# Minibinder replacements against a bacterial ferredoxin

The target was the ferredoxin component of a bacterial isoprene monooxygenase.

Target sequence: MADGQDNDFVDLISEDELWNDEMESFDVGDDEVLLMKVNGEVRAYDGICPHQSISLIEGEFDNGVLTCRAHEWQFDALTGAGINPRDTCLIRHDVRIVDGVIQVRLKSPAQAQH

Its site was strongly acidic, comprising the stretch from Glu17 to Ser25, which includes Trp19 in a loop and Met23 in a strand, together with Ile57 through Asp62 and Arg69. The binder was a helical protein of 78 residues.

Starting sequence: QLSVSETFARMVASIPREFGRPMTYAQMIDAGSEHPEIFVALIEKQFPNFTKEDFAEMSASERRVMSAYRRLQRRLRR

All structures and binding outcomes here were computed, not measured. Each design was compared with the parent sequence, meaning the best one found up to that point. Replacements always refer to the binder.

## Design 1: tryptophan in place of Asp30, histidine in place of Arg64

These replacements, in helices 2 and 5, left predicted binding about level and were not kept. Asp30 had formed a salt bridge with the target's Arg69, whereas tryptophan found no lasting partner. His64 still lay against the target's Glu60, but without arginine's salt bridge. Neither ion pair appeared essential.

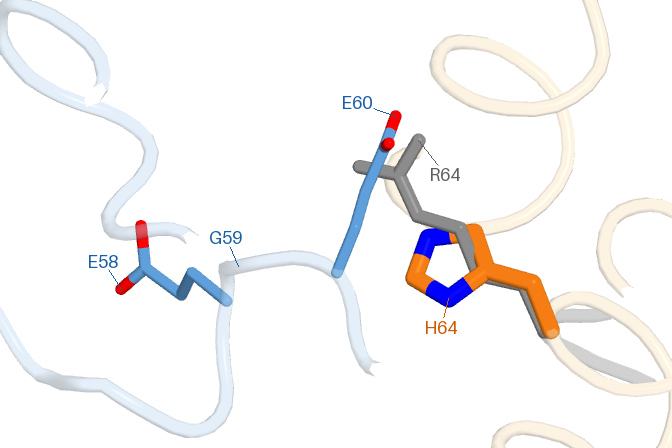
Histidine (new, orange) in place of Arg64 (old, gray), with target residues Glu58, Gly59 and Glu60 in blue. Each close-up shows one of several predicted models, with close polar atoms joined by dashes; the text follows the consensus of the predictions, so the two can differ.

## Design 2: arginine in place of Phe55, asparagine in place of Arg71

This design came out behind in the prediction and was dropped. In helix 4, Phe55 had rested against the target's Trp19 and Glu22; arginine kept the Trp19 contact and hydrogen-bonded to the backbone of Asn20 and Asp21. In helix 5, Arg71 had covered the target's Glu24 and Ile57, but the shorter asparagine only grazed Met23. The binder's Arg74 and Arg77 gained salt bridges, while Asp30 lost its own. Either replacement could have been responsible.

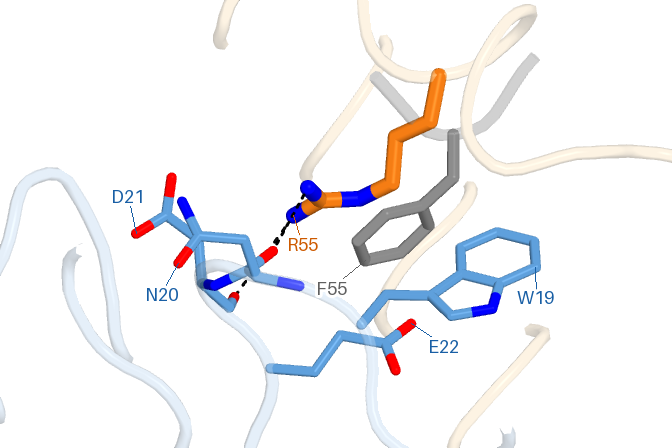
Arginine in place of Phe55, with target residues Trp19 through Glu22.

## Design 3: tyrosine in place of Arg78

Replacing the terminal residue made no real difference to the ranking, so the parent sequence stayed. Arginine had only brushed the target's Ser25 and Phe26, and tyrosine made no persistent contact. A new salt bridge from the binder's Arg74 to the target's Glu17 brought no evident benefit.

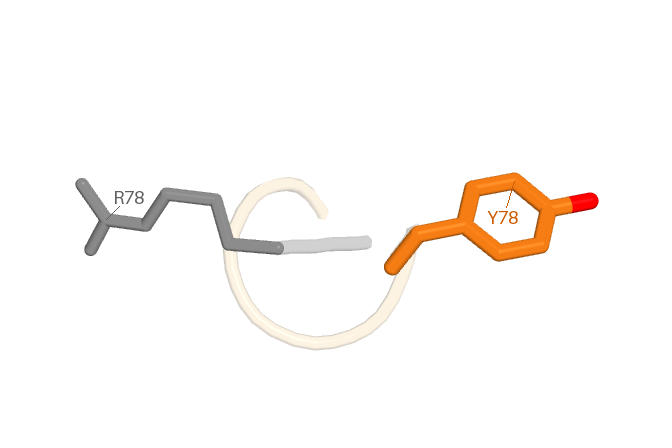
Tyrosine in place of Arg78, with the old binder superimposed on the new pose and no target residue close enough to draw.

## Design 4: histidine in place of Ser67

This helix 5 replacement was predicted to strengthen binding and entered the parent sequence. Serine had scarcely reached the target's Glu22 and Met23. Histidine packed against both, reached Phe61 and hydrogen-bonded to the Met23 backbone. The binder's Arg74 and Arg77 also gained salt bridges to the target's Glu22 and Glu17, respectively. A longer polar side chain probably helped by filling a gap and engaging the strand's backbone.

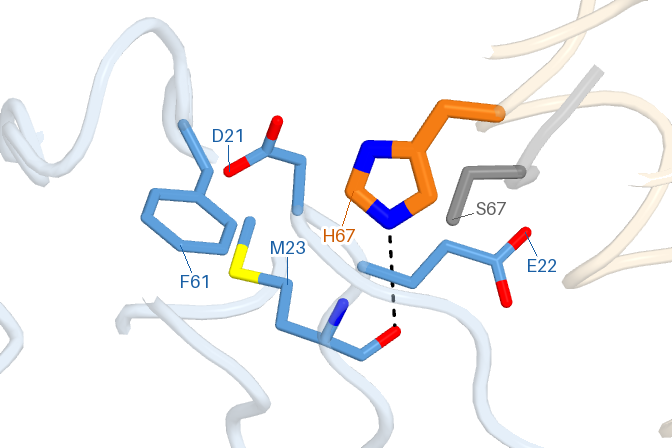
Histidine in place of Ser67, with the target's Asp21, Glu22, Met23 and Phe61.

## Design 5: alanine in place of Ser14, tryptophan in place of Phe55

The pair ranked higher, and both were carried forward. Position 14, in helix 1, made no sustained target contact with either side chain, although alanine generally favors helices. Trp55 preserved phenylalanine's packing on the target's Trp19 and Glu22 and added a hydrogen bond to the Asn20 backbone. An indole can offer both an aromatic face and a donor, a plausible advantage here, but neither replacement was tested alone.

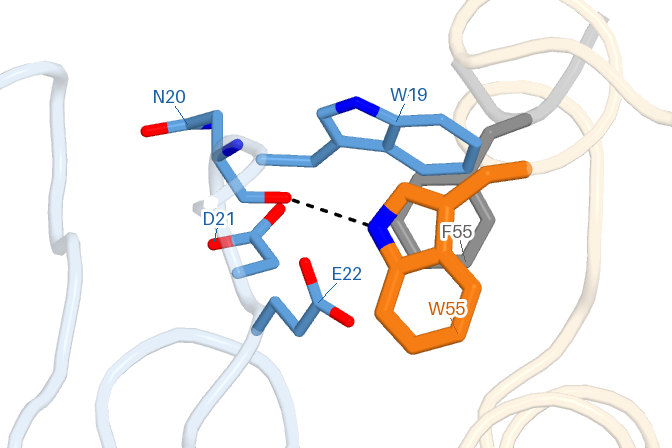
Tryptophan in place of Phe55, with target residues Trp19 through Glu22.

## Design 6: glutamine in place of Arg64

Predicted binding was essentially unchanged, and arginine was retained. Glutamine gave up both the packing and the salt bridge with the target's Glu60. As in design 1, that ion pair seemed dispensable.

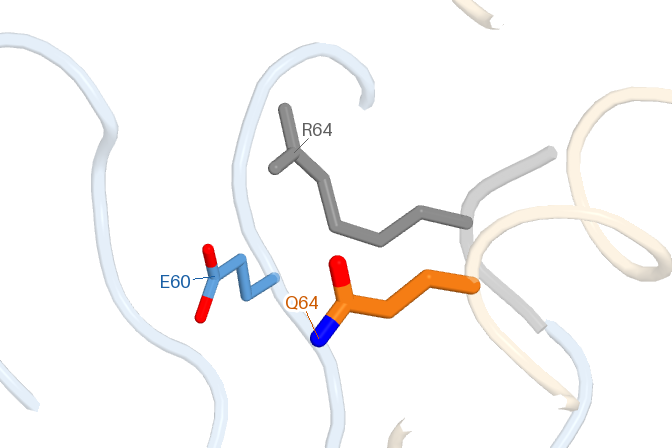
Glutamine in place of Arg64, with the target's Glu60.

## Design 7: tryptophan in place of Arg71

The design was predicted to bind worse and was set aside. Arginine had formed a salt bridge with the target's Glu24 and packed against Ile57. Tryptophan touched both residues but was uncharged, suggesting that a flexible, positive side chain suited this acidic patch better than a bulky ring.

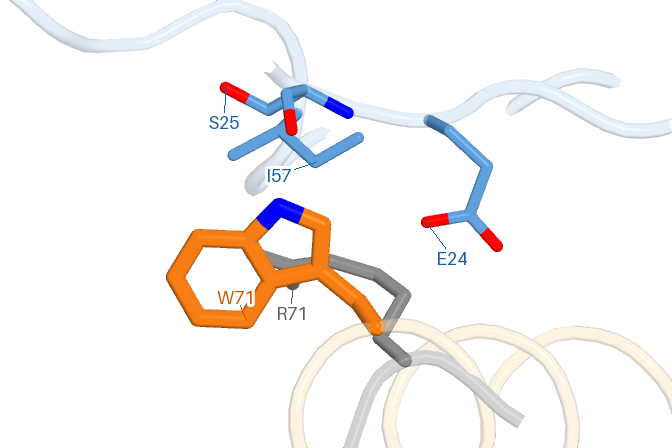
Tryptophan in place of Arg71, with the target's Glu24, Ser25 and Ile57.

## Design 8: tryptophan in place of Phe50, lysine in place of Arg74

This combination ranked far lower and was discarded. Phe50, in a loop, had rested on the target's Trp19. Arg74, in helix 5, had touched the target's Ile13, hydrogen-bonded to the Glu17 backbone and bridged Glu22 and Glu24. The variant could not be placed reliably on the target. The larger ring may have crowded Trp19, or lysine may have been unable to serve arginine's several partners.

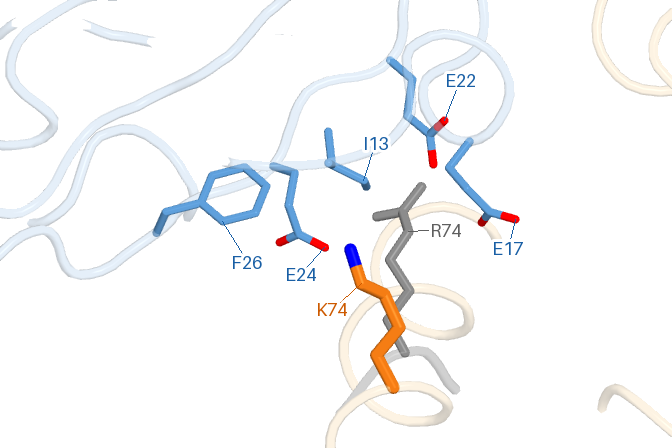
Lysine in place of Arg74, superimposed on the earlier pose, with the target's Ile13, Glu17, Glu22, Glu24 and Phe26.

## Design 9: histidine in place of Ala60

This helix 5 replacement was predicted to weaken binding severely and was not adopted. Alanine had sat against the target's Asp62. With histidine, no trustworthy complex emerged, perhaps because there was room for only a small side chain.

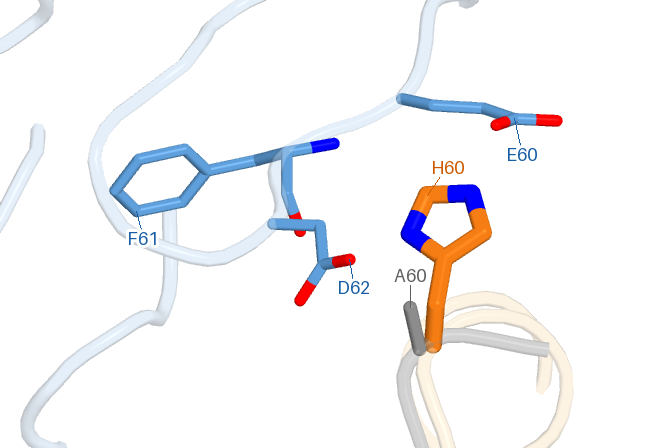
Histidine in place of Ala60, superimposed on the earlier pose, with the target's Glu60, Phe61 and Asp62.

## Design 10: alanine in place of Arg74

The design fell far behind in the prediction, so arginine stayed. Alanine maintained none of the contacts with the target's Ile13, Glu17, Glu22 and Glu24. This single replacement showed the importance of Arg74, probably because its guanidinium group tied several acceptors together.

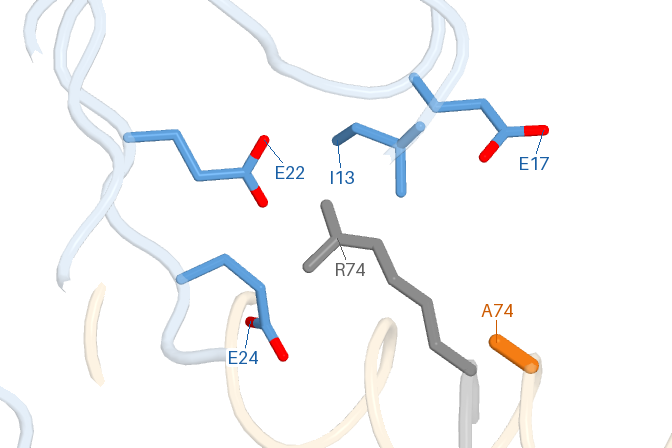
Alanine in place of Arg74, with the target's Ile13, Glu17, Glu22 and Glu24.

## Design 11: glutamine in place of Glu57

This helix 4 replacement ranked alongside the parent sequence and was not kept. Neither side chain consistently touched the target. Removing a negative charge away from the contact surface offered no apparent advantage, even against an acidic partner.

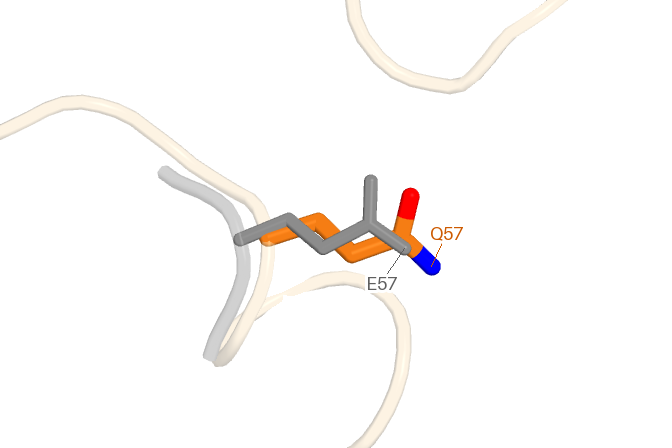
Glutamine in place of the binder's Glu57, with no target residue near enough to draw.

## Design 12: methionine in place of Lys52, aspartate in place of Arg71

The pair was predicted to bind much worse and was rejected. In helix 4, methionine packed on the target's Trp19 as lysine had. Asp71 lost the contacts with the target's Glu24 and Ile57, although the binder's Arg74 now packed on Glu24. Charge reversal beside a glutamate was the likelier cause, but its effect was not isolated.

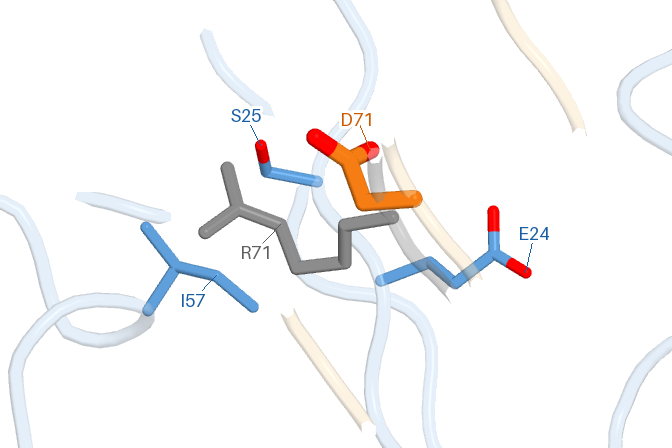
Aspartate in place of Arg71, with the target's Glu24, Ser25 and Ile57.

## Design 13: asparagine in place of His67

This design came out ahead in the prediction and became the parent sequence. Asparagine preserved histidine's packing and backbone hydrogen bond with the target's Met23 and also lay against Glu22. Elsewhere, the binder's Asp30 paired with the target's Arg69, and Arg74 gained packing and a salt bridge with Glu17, while Arg71 lost its bridge to Glu24. The compact amide may have let neighboring side chains settle more favorably.

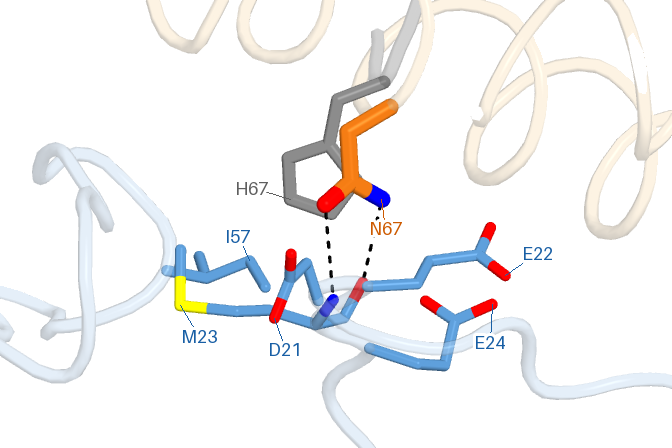
Asparagine in place of His67, with target residues Asp21 through Glu24 and Ile57.

## Design 14: valine in place of Ala26, alanine in place of Arg70

Together these ranked much lower, and neither was kept. Ala26, in helix 2, had only skimmed the target's Arg69. Arg70, in helix 5, had packed on the target's Trp19 and Glu22, formed a salt bridge with Glu22 and hydrogen-bonded to the Glu17 backbone. The variant had no dependable bound arrangement. Losing Arg70 was the more plausible cause, though valine may have contributed.

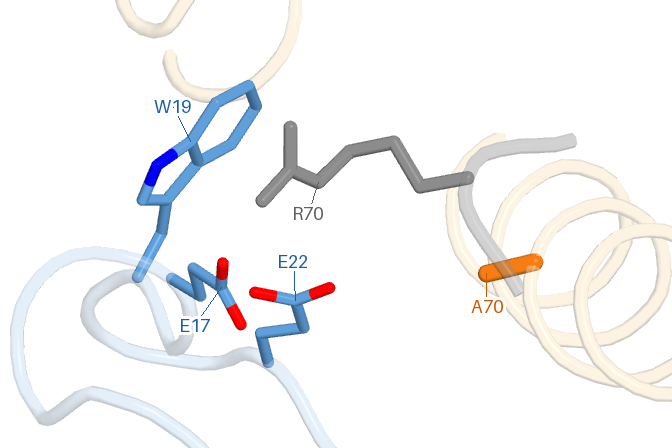
Alanine in place of Arg70, with the target's Glu17, Trp19 and Glu22.

## Design 15: tyrosine in place of Arg70

Predicted binding weakened sharply, and the parent sequence stood. Again the binder's position on the target was uncertain. A large ring apparently could not substitute for arginine's combination of packing, charge and hydrogen bonding.

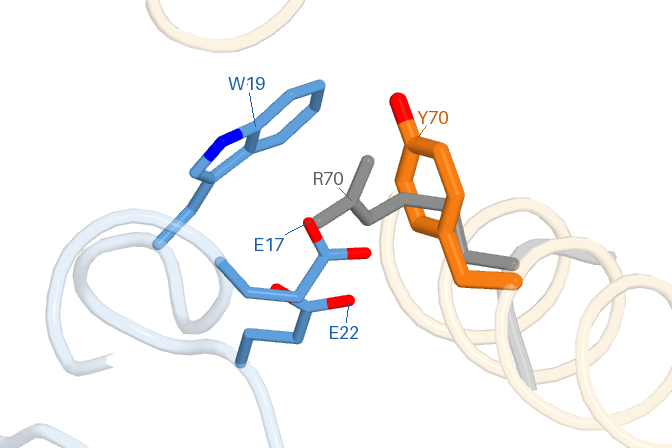
Tyrosine in place of Arg70, superimposed on the earlier pose, with the target's Glu17, Trp19 and Glu22.

## Design 16: glycine in place of Arg64, tyrosine in place of Arg74

This design came out far behind in the prediction and was dropped. Arg64 had hydrogen-bonded to the target's Glu58 backbone, close to the like-charged Arg69. Arg74 had bridged the target's Glu17, Glu22 and Glu24. No credible complex was obtained. Earlier designs pointed toward the loss of Arg74, although glycine could also have destabilized helix 5.

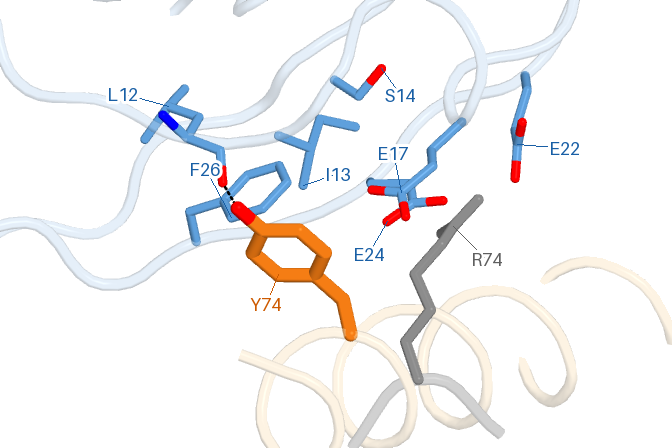
Tyrosine in place of Arg74, with target residues including Ile13, Glu17, Glu22 and Glu24.

## The resulting binder

Design 13 was the best overall, with alanine in place of Ser14, tryptophan in place of Phe55 and asparagine in place of Ser67. It ranked far higher than the starting sequence, and its interface was predicted with confidence.

Final sequence: QLSVSETFARMVAAIPREFGRPMTYAQMIDAGSEHPEIFVALIEKQFPNFTKEDWAEMSASERRVMNAYRRLQRRLRR

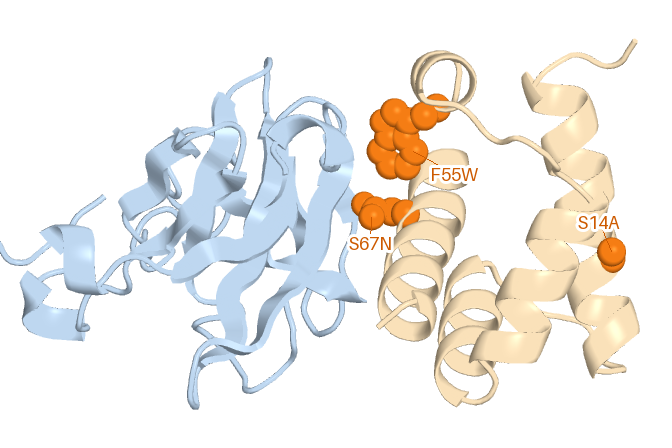
The final complex, with the target pale blue, the binder pale orange and side chains that differ from the start as orange spheres.

## What the target wants from a binder

The predictions favored a helix presenting arginines to the target's Glu17, Glu22 and Glu24. Binder positions 70 and 74 were especially demanding, and every design that replaced either ranked far lower. Arginine was also preferred at 71, beside the target's Glu24 and Ile57. Position 67 favored a polar side chain able to hydrogen-bond to the Met23 backbone, with asparagine ahead of histidine and histidine ahead of serine.

The target's Trp19 was covered by the binder's Phe50, Lys52, Trp55 and Arg70, though the benefit of Trp55 was seen only together with Ala14. Binder positions 30, 57, 64 and 78 tolerated the replacements in designs 1, 3, 6 and 11 without gain. The predictions argued against bulk at position 60, aromatic rings at 70 and 71, and, less directly, a negative charge at 71.